The starting design was a 65-residue minibinder that laid two helices across the strands and loops of its target, a cell wall-active antibiotics response LiaF-like C-terminal domain-containing protein from Mucilaginibacter.

Target sequence: MNILSGTMTENTDESFNTATIFGEIKRTILSKDFKGGSVKNMFGNTELDFTQADITGNAVVNISQLFGQVTIAVPVDWRVETDVTHILSEMEDDRSYLVRKQRSNKILTLTGLSVFAAVEIVNSLED

Starting binder: NNDDDKKVREQVQKVRKYFQMKAAIAVIRLIEKGLGEEDIKETLEILAILTLKQRKIVREIRKAN

Modelled complex:
Amino acid sequence: MNILSGTMTENTDESFNTATIFGEIKRTILSKDFKGGSVKNMFGNTELDFTQADITGNAVVNISQLFGQVTIAVPVDWRVETDVTHILSEMEDDRSYLVRKQRSNKILTLTGLSVFAAVEIVNSLED
Amino acid sequence: NNDDDKKVREQVQKVRKYFQMKAAIAVIRLIEKGLGEEDIKETLEILAILTLKQRKIVREIRKAN
Repeated sequence: MNILSGTMTENTDESFNTATIFGEIKRTILSKDFKGGSVKNMFGNTELDFTQADITGNAVVNISQLFGQVTIAVPVDWRVETDVTHILSEMEDDRSYLVRKQRSNKILTLTGLSVFAAVEIVNSLED
Repeated sequence: NNDDDKKVREQVQKVRKYFQMKAAIAVIRLIEKGLGEEDIKETLEILAILTLKQRKIVREIRKAN
């Protein structure tokens, strides 16, 4: 469990758990068979970078946040399915139309609860 | 273009954080008042107004970029 502000870490395990009360976390996932994880976020900004990761089927990330922001960067060949309950919360998918429409067996499912917060999906966190 | 996208994302995140803090203050005040039914209704109205203002500003930022 990482409760750290302003850190960048790499995760080679098939799963991860992160929690933030205040501050920013960037987690780069390197697993080539990622299985899932959780983000607990309050007033924090969590960035999850899956652009170097891979999944063989379905992986689930649970997002529980209040007054926070979670940004998730995914490879272009992943489908993202969202089943997050949003209460006065934003859900933004900033990926291109073609990426969002593609059909893939690599599915990242987002679950959980996001209250007065934001969840963003992008293809890259870097310029 | 990628540099512009990151700047826009960061700007949007800053706006959201501003409104998130205002929303948190409203919730804290509700708790201090004792969670009365009328206070809950008032707080939900405040949160809805904050959400609409946030969304408008975010749209304007994205439209300008």

All structures and outcomes here were computed, and none was tested by experiment.

The binder's Gln20, Met21, Ala23, Ala24, Leu47 and Leu50 covered a hydrophobic patch formed by target Phe43, Phe67, Leu88 and Phe116. Its Arg9, Arg16, Arg55 and Arg62 faced an acidic surface made of target Glu90, Glu92 and Glu120, and its N-terminus lay near the target's C-terminal tail.

## Step 1: positions 19, 24 and 55

With tyrosine in place of Phe19, methionine in place of Ala24 and lysine in place of Arg55, the binder's predicted association with the target deteriorated. Ala24 had rested against target Phe43 and Phe67, and Arg55 had formed a salt bridge with target Glu90. The variant could not be placed reliably, perhaps through crowding or a poorer charge pair. The starting design remained the parent sequence, the base for further edits.

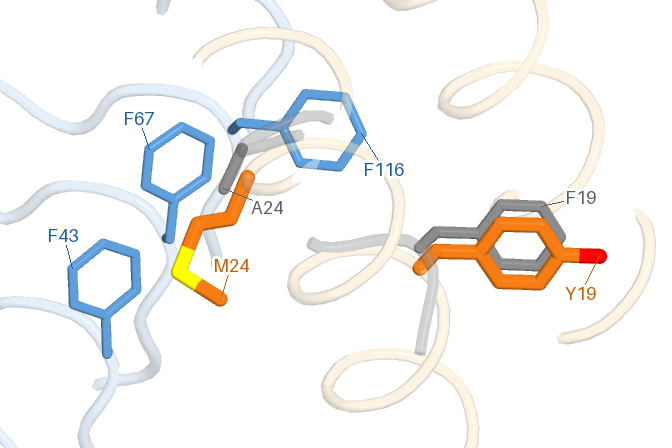
Methionine in place of Ala24 and tyrosine in place of Phe19 near target Phe43, Phe67 and Phe116, with old side chains gray, new ones orange and target residues blue. Dashes in these pictures mark polar contacts in a single prediction; the text goes by what most predictions agree on, which may be fewer bonds.

## Step 2: positions 2, 16 and 23

For glycine in place of Asn2, tyrosine in place of Arg16 and glycine in place of Ala23, the computed verdict was reduced binding. Arg16 had paired with target Glu92 and Glu120, which an uncharged ring cannot do, and Ala23 had touched target Phe67 and Phe116. No dependable pose emerged, and any of the edits could have contributed.

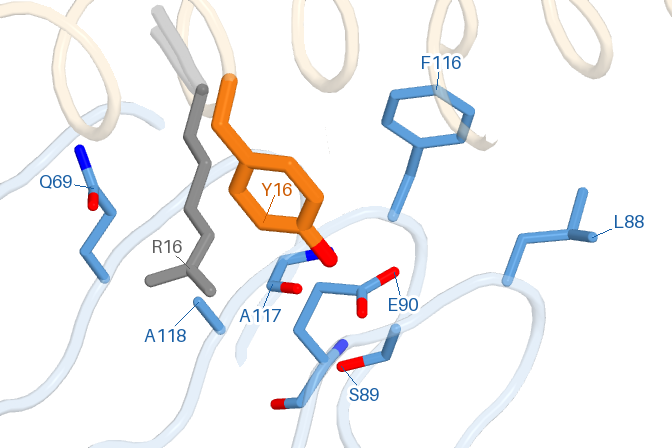
Tyrosine in place of Arg16, overlaid on the parent pose near target Gln69, Glu90 and Ala118.

## Step 3: position 62

Phenylalanine in place of Arg62 was modelled as a probable impairment. The arginine had made a salt bridge with target Glu92, and without it the binder's placement became uncertain. This lone edit suggested that the charge pair helped anchor the second helix.

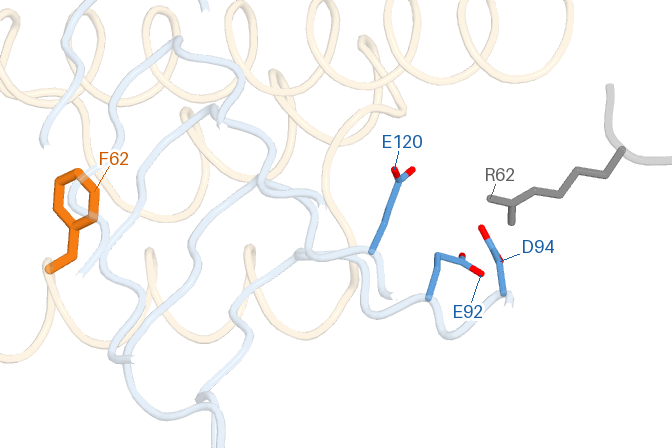
Phenylalanine in place of Arg62, overlaid on the parent pose near target Glu92, Asp94 and Glu120.

## Step 4: positions 12, 16 and 21

With tyrosine in place of Val12, aspartate in place of Arg16 and tyrosine in place of Met21, the binder was predicted to bind less tightly. No convincing complex formed. Aspartate would probably be repelled by target Glu92 and Glu120, although the tyrosines, one replacing a contact with target Phe43, may also have hurt.

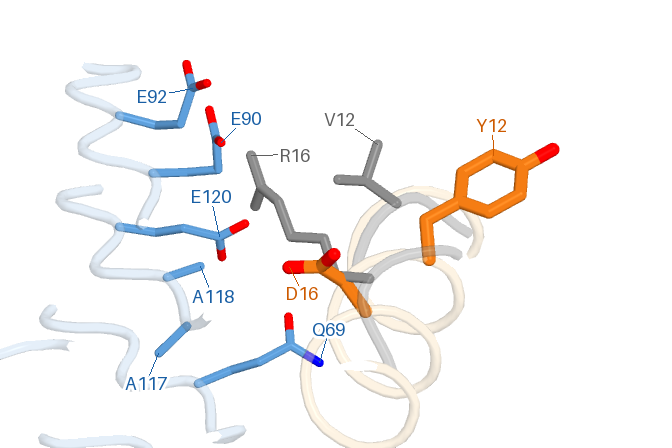
Aspartate in place of Arg16 and tyrosine in place of Val12, overlaid on the parent pose near target Glu92 and Glu120.

## Step 5: position 3

Between the parent sequence and the variant with tyrosine in place of Asp3, the better predicted binder was the variant. Asp3 had sat close to the like charge of target Asp127. Tyrosine found no lasting partner, so relief of repulsion was the likely benefit. Elsewhere, binder Lys6, Lys17 and Val27 gained contacts with target Glu126, Glu24 and Phe67, respectively. The edit was carried forward.

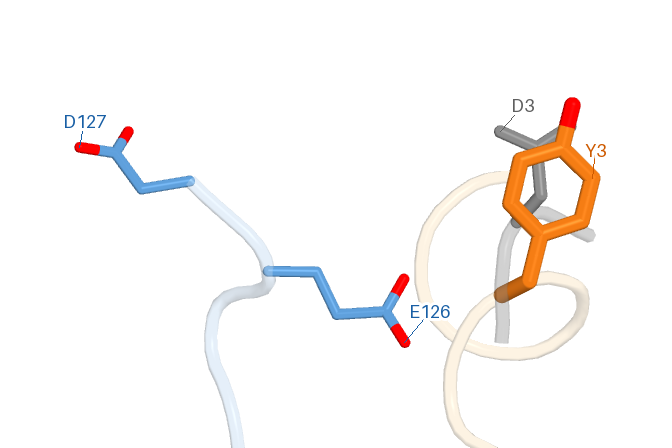
Tyrosine in place of Asp3, near target Glu126 and Asp127.

## Step 6: positions 19, 23 and 62

With leucine in place of Phe19, threonine in place of Ala23 and lysine in place of Arg62, modelled association deteriorated sharply. The pose was unreliable. Branched threonine may have crowded target Phe67 and Phe116, or lysine, despite its charge, may have paired less well with target Glu92.

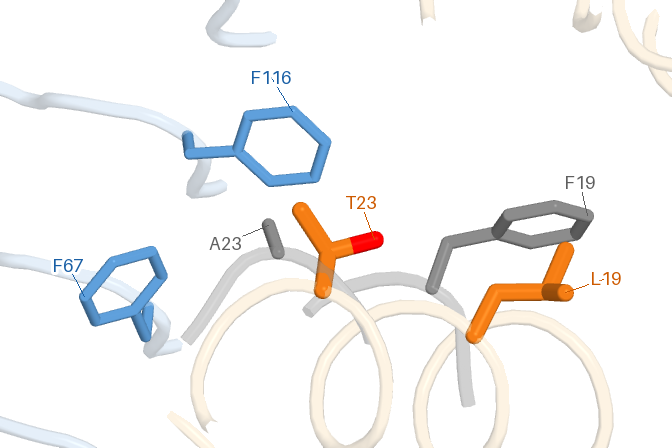
Threonine in place of Ala23 and leucine in place of Phe19, overlaid on the parent pose near target Phe67 and Phe116.

## Step 7: positions 6, 23 and 62

The predicted verdict on glutamate in place of Lys6, leucine in place of Ala23 and tyrosine in place of Arg62 was greatly reduced binding. The edits put an acid where lysine had met target Glu126, added bulk beside the target's phenylalanines and removed a salt bridge to its Glu92. Each was a plausible cause, and no trustworthy pose distinguished them.

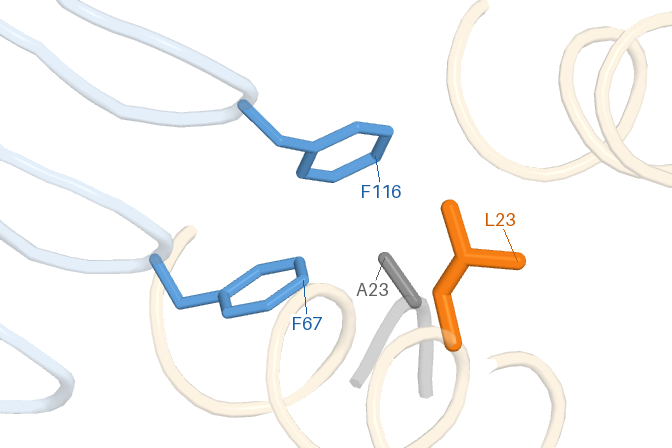
Leucine in place of Ala23, overlaid on the parent pose near target Phe67 and Phe116.

## Step 8: positions 2, 6 and 23

Arginine in place of Asn2, histidine in place of Lys6 and tyrosine in place of Ala23 amounted to a predicted impairment. Tyrosine still lay against target Phe67 and Phe116, but histidine lost the lysine's hydrogen bond to the backbone of target Glu126. Binder Gln20 gained contacts while Gln13 let go of target Gln69 and Thr71, suggesting that the helix had shifted.

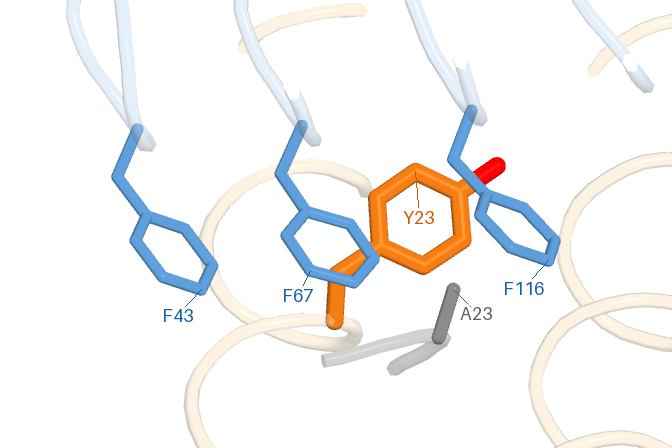
Tyrosine in place of Ala23, near target Phe43, Phe67 and Phe116.

## Step 9: position 62

With methionine in place of Arg62, the binder was expected to bind far less tightly. Methionine is long and flexible like arginine but cannot form a salt bridge with target Glu92, and the variant had no well-defined pose. As with phenylalanine, the missing charge was the likely problem.

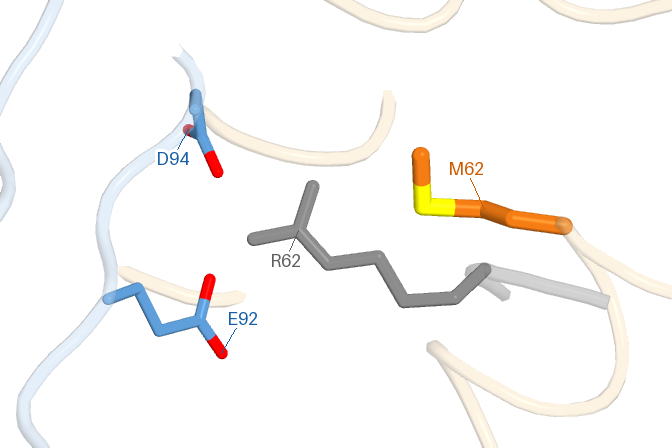
Methionine in place of Arg62, overlaid on the parent pose near target Glu92 and Asp94.

## Step 10: position 51

Of the parent sequence and the variant with lysine in place of Thr51, the variant was by far the better predicted binder. Threonine had touched only target Leu88. Lysine kept that contact, hydrogen-bonded to the same residue's backbone, leaned on target Phe116 and formed a salt bridge with target Glu90. Its hydrocarbon stem and charged tip apparently suited the border between the hydrophobic and acidic patches. The edit joined the parent sequence.

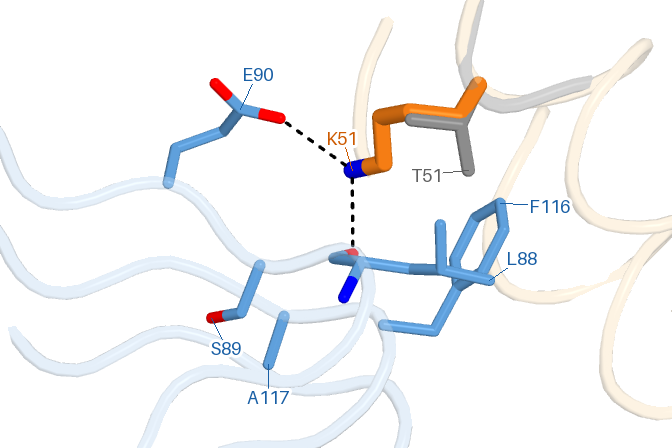
Lysine in place of Thr51, near target Leu88, Glu90 and Phe116.

## Step 11: position 16

With valine in place of Arg16, computed association deteriorated severely. Arginine had lain along target Gln69 and Ala118 while bridging to Glu92 and Glu120. Short, neutral valine offered neither the reach nor the charge, which probably explains why the binder could no longer be placed with confidence.

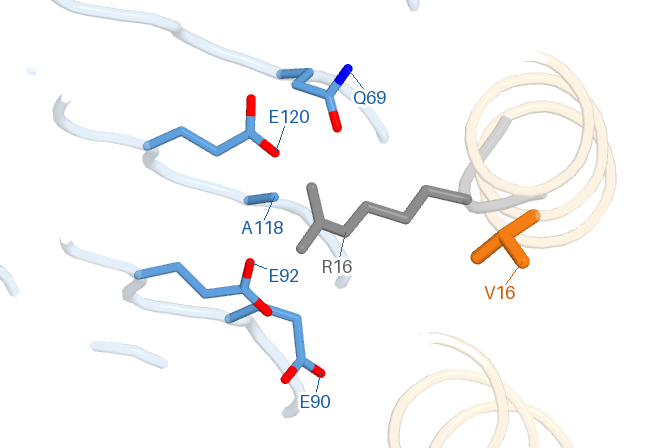
Valine in place of Arg16, overlaid on the parent pose near target Gln69, Glu92 and Glu120.

## Step 12: positions 19, 20 and 59

For tyrosine in place of Phe19, arginine in place of Gln20 and lysine in place of Arg59, the modelled verdict was much reduced binding. Positions 19 and 59 stayed peripheral. Arg20 kept the glutamine's packing, but its hydrogen bond moved from the backbone of target Gly68 to that of Phe67, and binder Arg9 lost target Glu120 and Leu125. A charge in the hydrophobic patch may have been costly, though it was not tested alone.

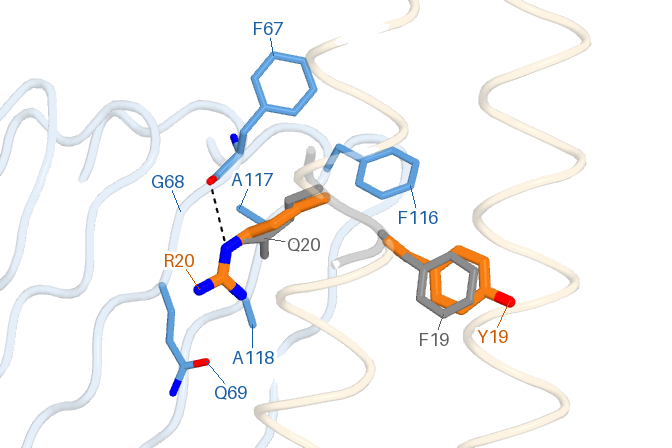
Arginine in place of Gln20 and tyrosine in place of Phe19, near target Phe67, Gly68 and Phe116.

## Step 13: position 3

Lysine in place of Tyr3 was a probable wash in the predictions. It touched target Asp127, which tyrosine had not, but made no salt bridge. Being rid of the original acid seemed to matter more than which of these replaced it. The parent sequence kept tyrosine.

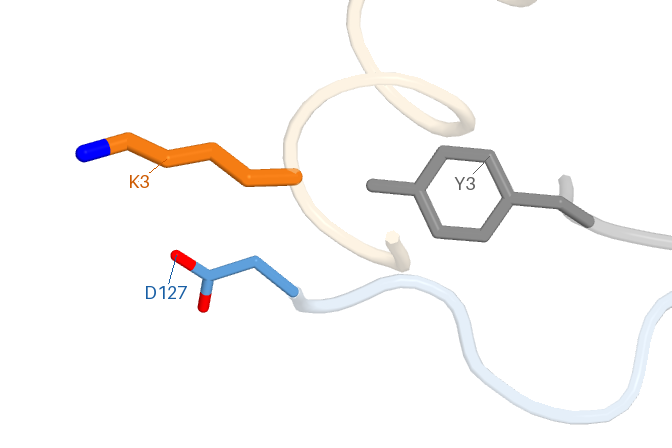
Lysine in place of Tyr3 near target Asp127, with the parent overlaid on the new pose.

## Step 14: positions 3, 4 and 5

With lysine in place of Tyr3, asparagine in place of Asp4 and lysine in place of Asp5, the binder was predicted to bind more tightly. The old residues had no stable contacts, and the lysines only grazed target Asp127 and, for Lys5, Asp94. Since Lys3 alone had made little difference, replacing the two aspartates probably helped through longer-range attraction to the acidic target. All three edits were kept.

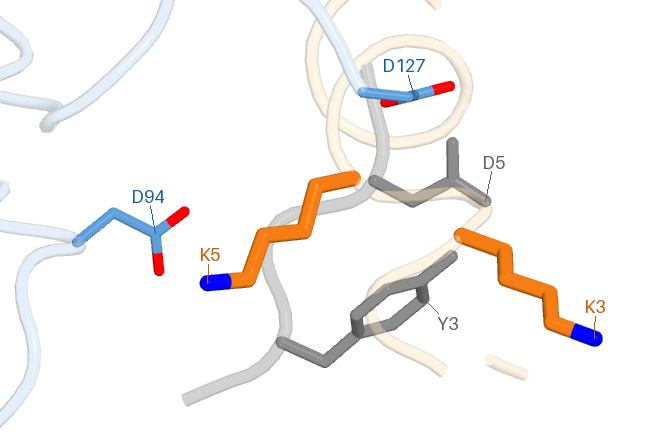
Lysines in place of Tyr3 and Asp5 near target Asp94 and Asp127, with the parent overlaid on the new pose.

## Step 15: positions 4, 6 and 7

Against a variant with histidine in place of Asn4, methionine in place of Lys6 and histidine in place of Lys7, the better predicted binder was the parent sequence. Lys6's salt bridge to target Glu126 vanished, as did hydrogen bonds from binder Gln13 and Arg16. Removing two lysines plausibly weakened attraction to the target's acidic tail.

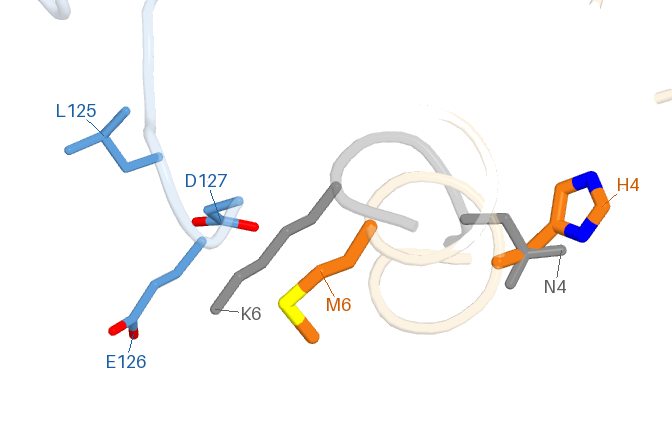
Methionine in place of Lys6 and histidine in place of Asn4, near target Leu125, Glu126 and Asp127.

## Step 16: positions 5, 13 and 47

With arginine in place of Lys5, serine in place of Gln13 and methionine in place of Leu47, predicted association held. Arginine preserved the charge, and methionine still covered target Leu88 and Phe116. Serine gave up hydrogen bonds to target Asn45, Thr71 and Glu120 but bonded to Gln69. A new bond from binder Gln20 to the backbone of target Phe116 may have compensated. The edits were not kept.

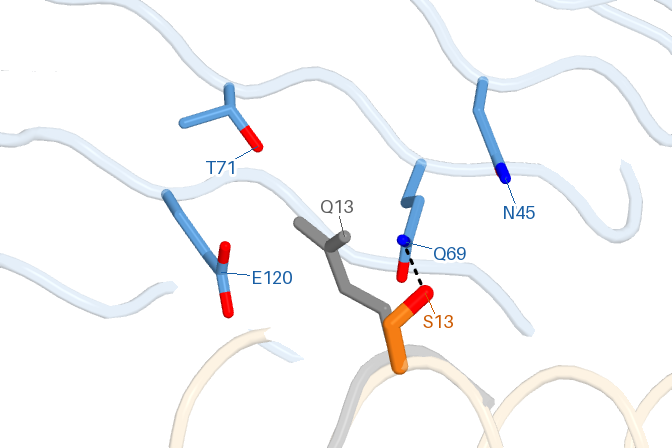
Serine in place of Gln13, near target Asn45, Gln69, Thr71 and Glu120.

## Step 17: position 48

The computed verdict on isoleucine in place of Ala48 was reduced binding. Unlike alanine, isoleucine reached target Phe116, but contacts rearranged elsewhere: binder Lys6 lost its salt bridge, and Arg9 and Gln13 lost hydrogen bonds. The added bulk may have nudged the whole binder out of its better fit.

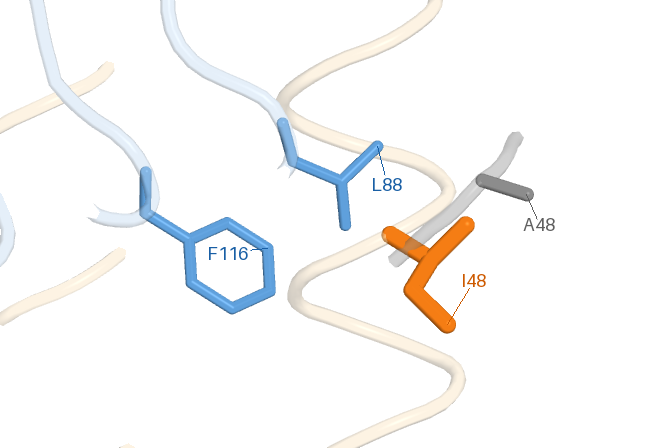
Isoleucine in place of Ala48, near target Leu88 and Phe116.

## Step 18: position 17

Methionine in place of Lys17 was modelled as a probable wash. Lysine had only brushed target Phe43 and Gln69, and methionine brushed the latter, consistent with a tolerant edge position. Binder Met21 and Arg16 each shed a contact at no evident cost, and the parent sequence stood.

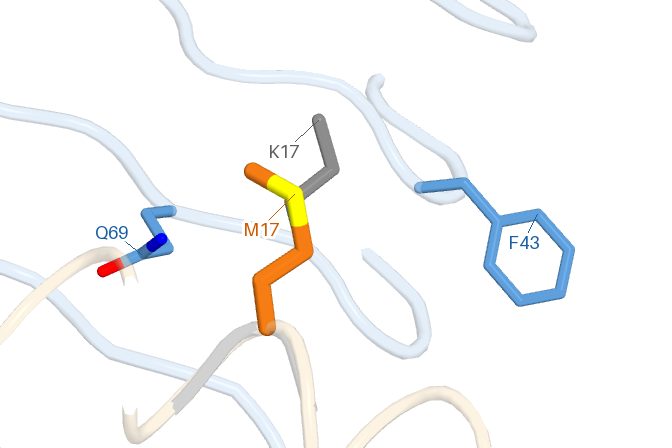
Methionine in place of Lys17, near target Phe43 and Gln69.

## Step 19: position 13

With asparagine in place of Gln13, the binder was expected to bind less tightly. The shorter amide lost the glutamine's hydrogen bonds and scarcely reached target Asn45, Gln69 and Glu120. Length alone seemed an incomplete explanation, since serine had been tolerated alongside other edits, perhaps because it still bonded to target Gln69.

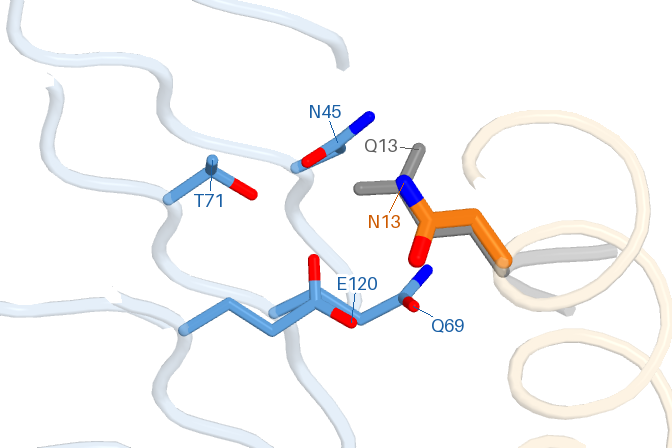
Asparagine in place of Gln13, near target Asn45, Gln69, Thr71 and Glu120.

## The resulting design

The best design came from step 14 and was predicted to bind far better than the start. It carried lysine in place of Asp3, Asp5 and Thr51, and asparagine in place of Asp4.

Final binder: NNKNKKKVREQVQKVRKYFQMKAAIAVIRLIEKGLGEEDIKETLEILAILKLKQRKIVREIRKAN

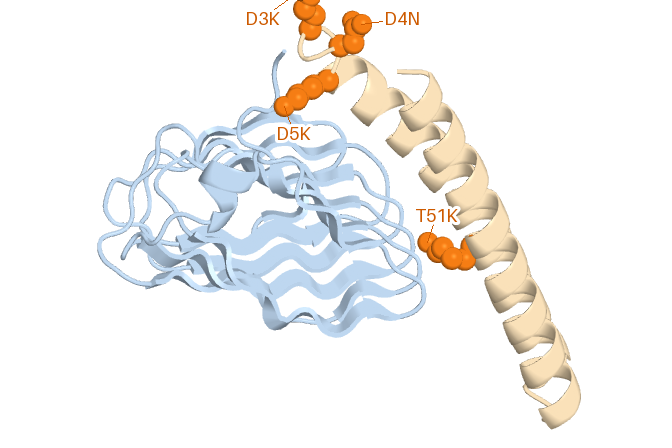
The final complex, with the target pale blue, the binder pale orange and side chains that differ from the start as orange spheres.

The predictions favored long, positive side chains facing the target's acids: binder Arg16 at Glu92 and Glu120, binder Arg62 at Glu92, and binder Lys51 at Glu90, where its stem also covered hydrophobic surface. Single edits supported each of these, while binder Lys6, Arg9 and Arg55 added contacts whose worth was not isolated. Near the target's tail, the preference was for a lysine-rich binder N-terminus without aspartates.

Over the target's phenylalanines, the favored binder kept small Ala23 and Ala24, neutral Gln20 and a hydrophobic residue at position 47. Beside that patch, it kept a side chain at position 13 that could hydrogen-bond to the target. The predictions argued against uncharged replacements for Arg16 or Arg62, asparagine at position 13 and isoleucine's bulk at position 48. Less certainly, because those edits came in groups, they also disfavored a positive charge at position 20 and larger side chains at positions 23 and 24.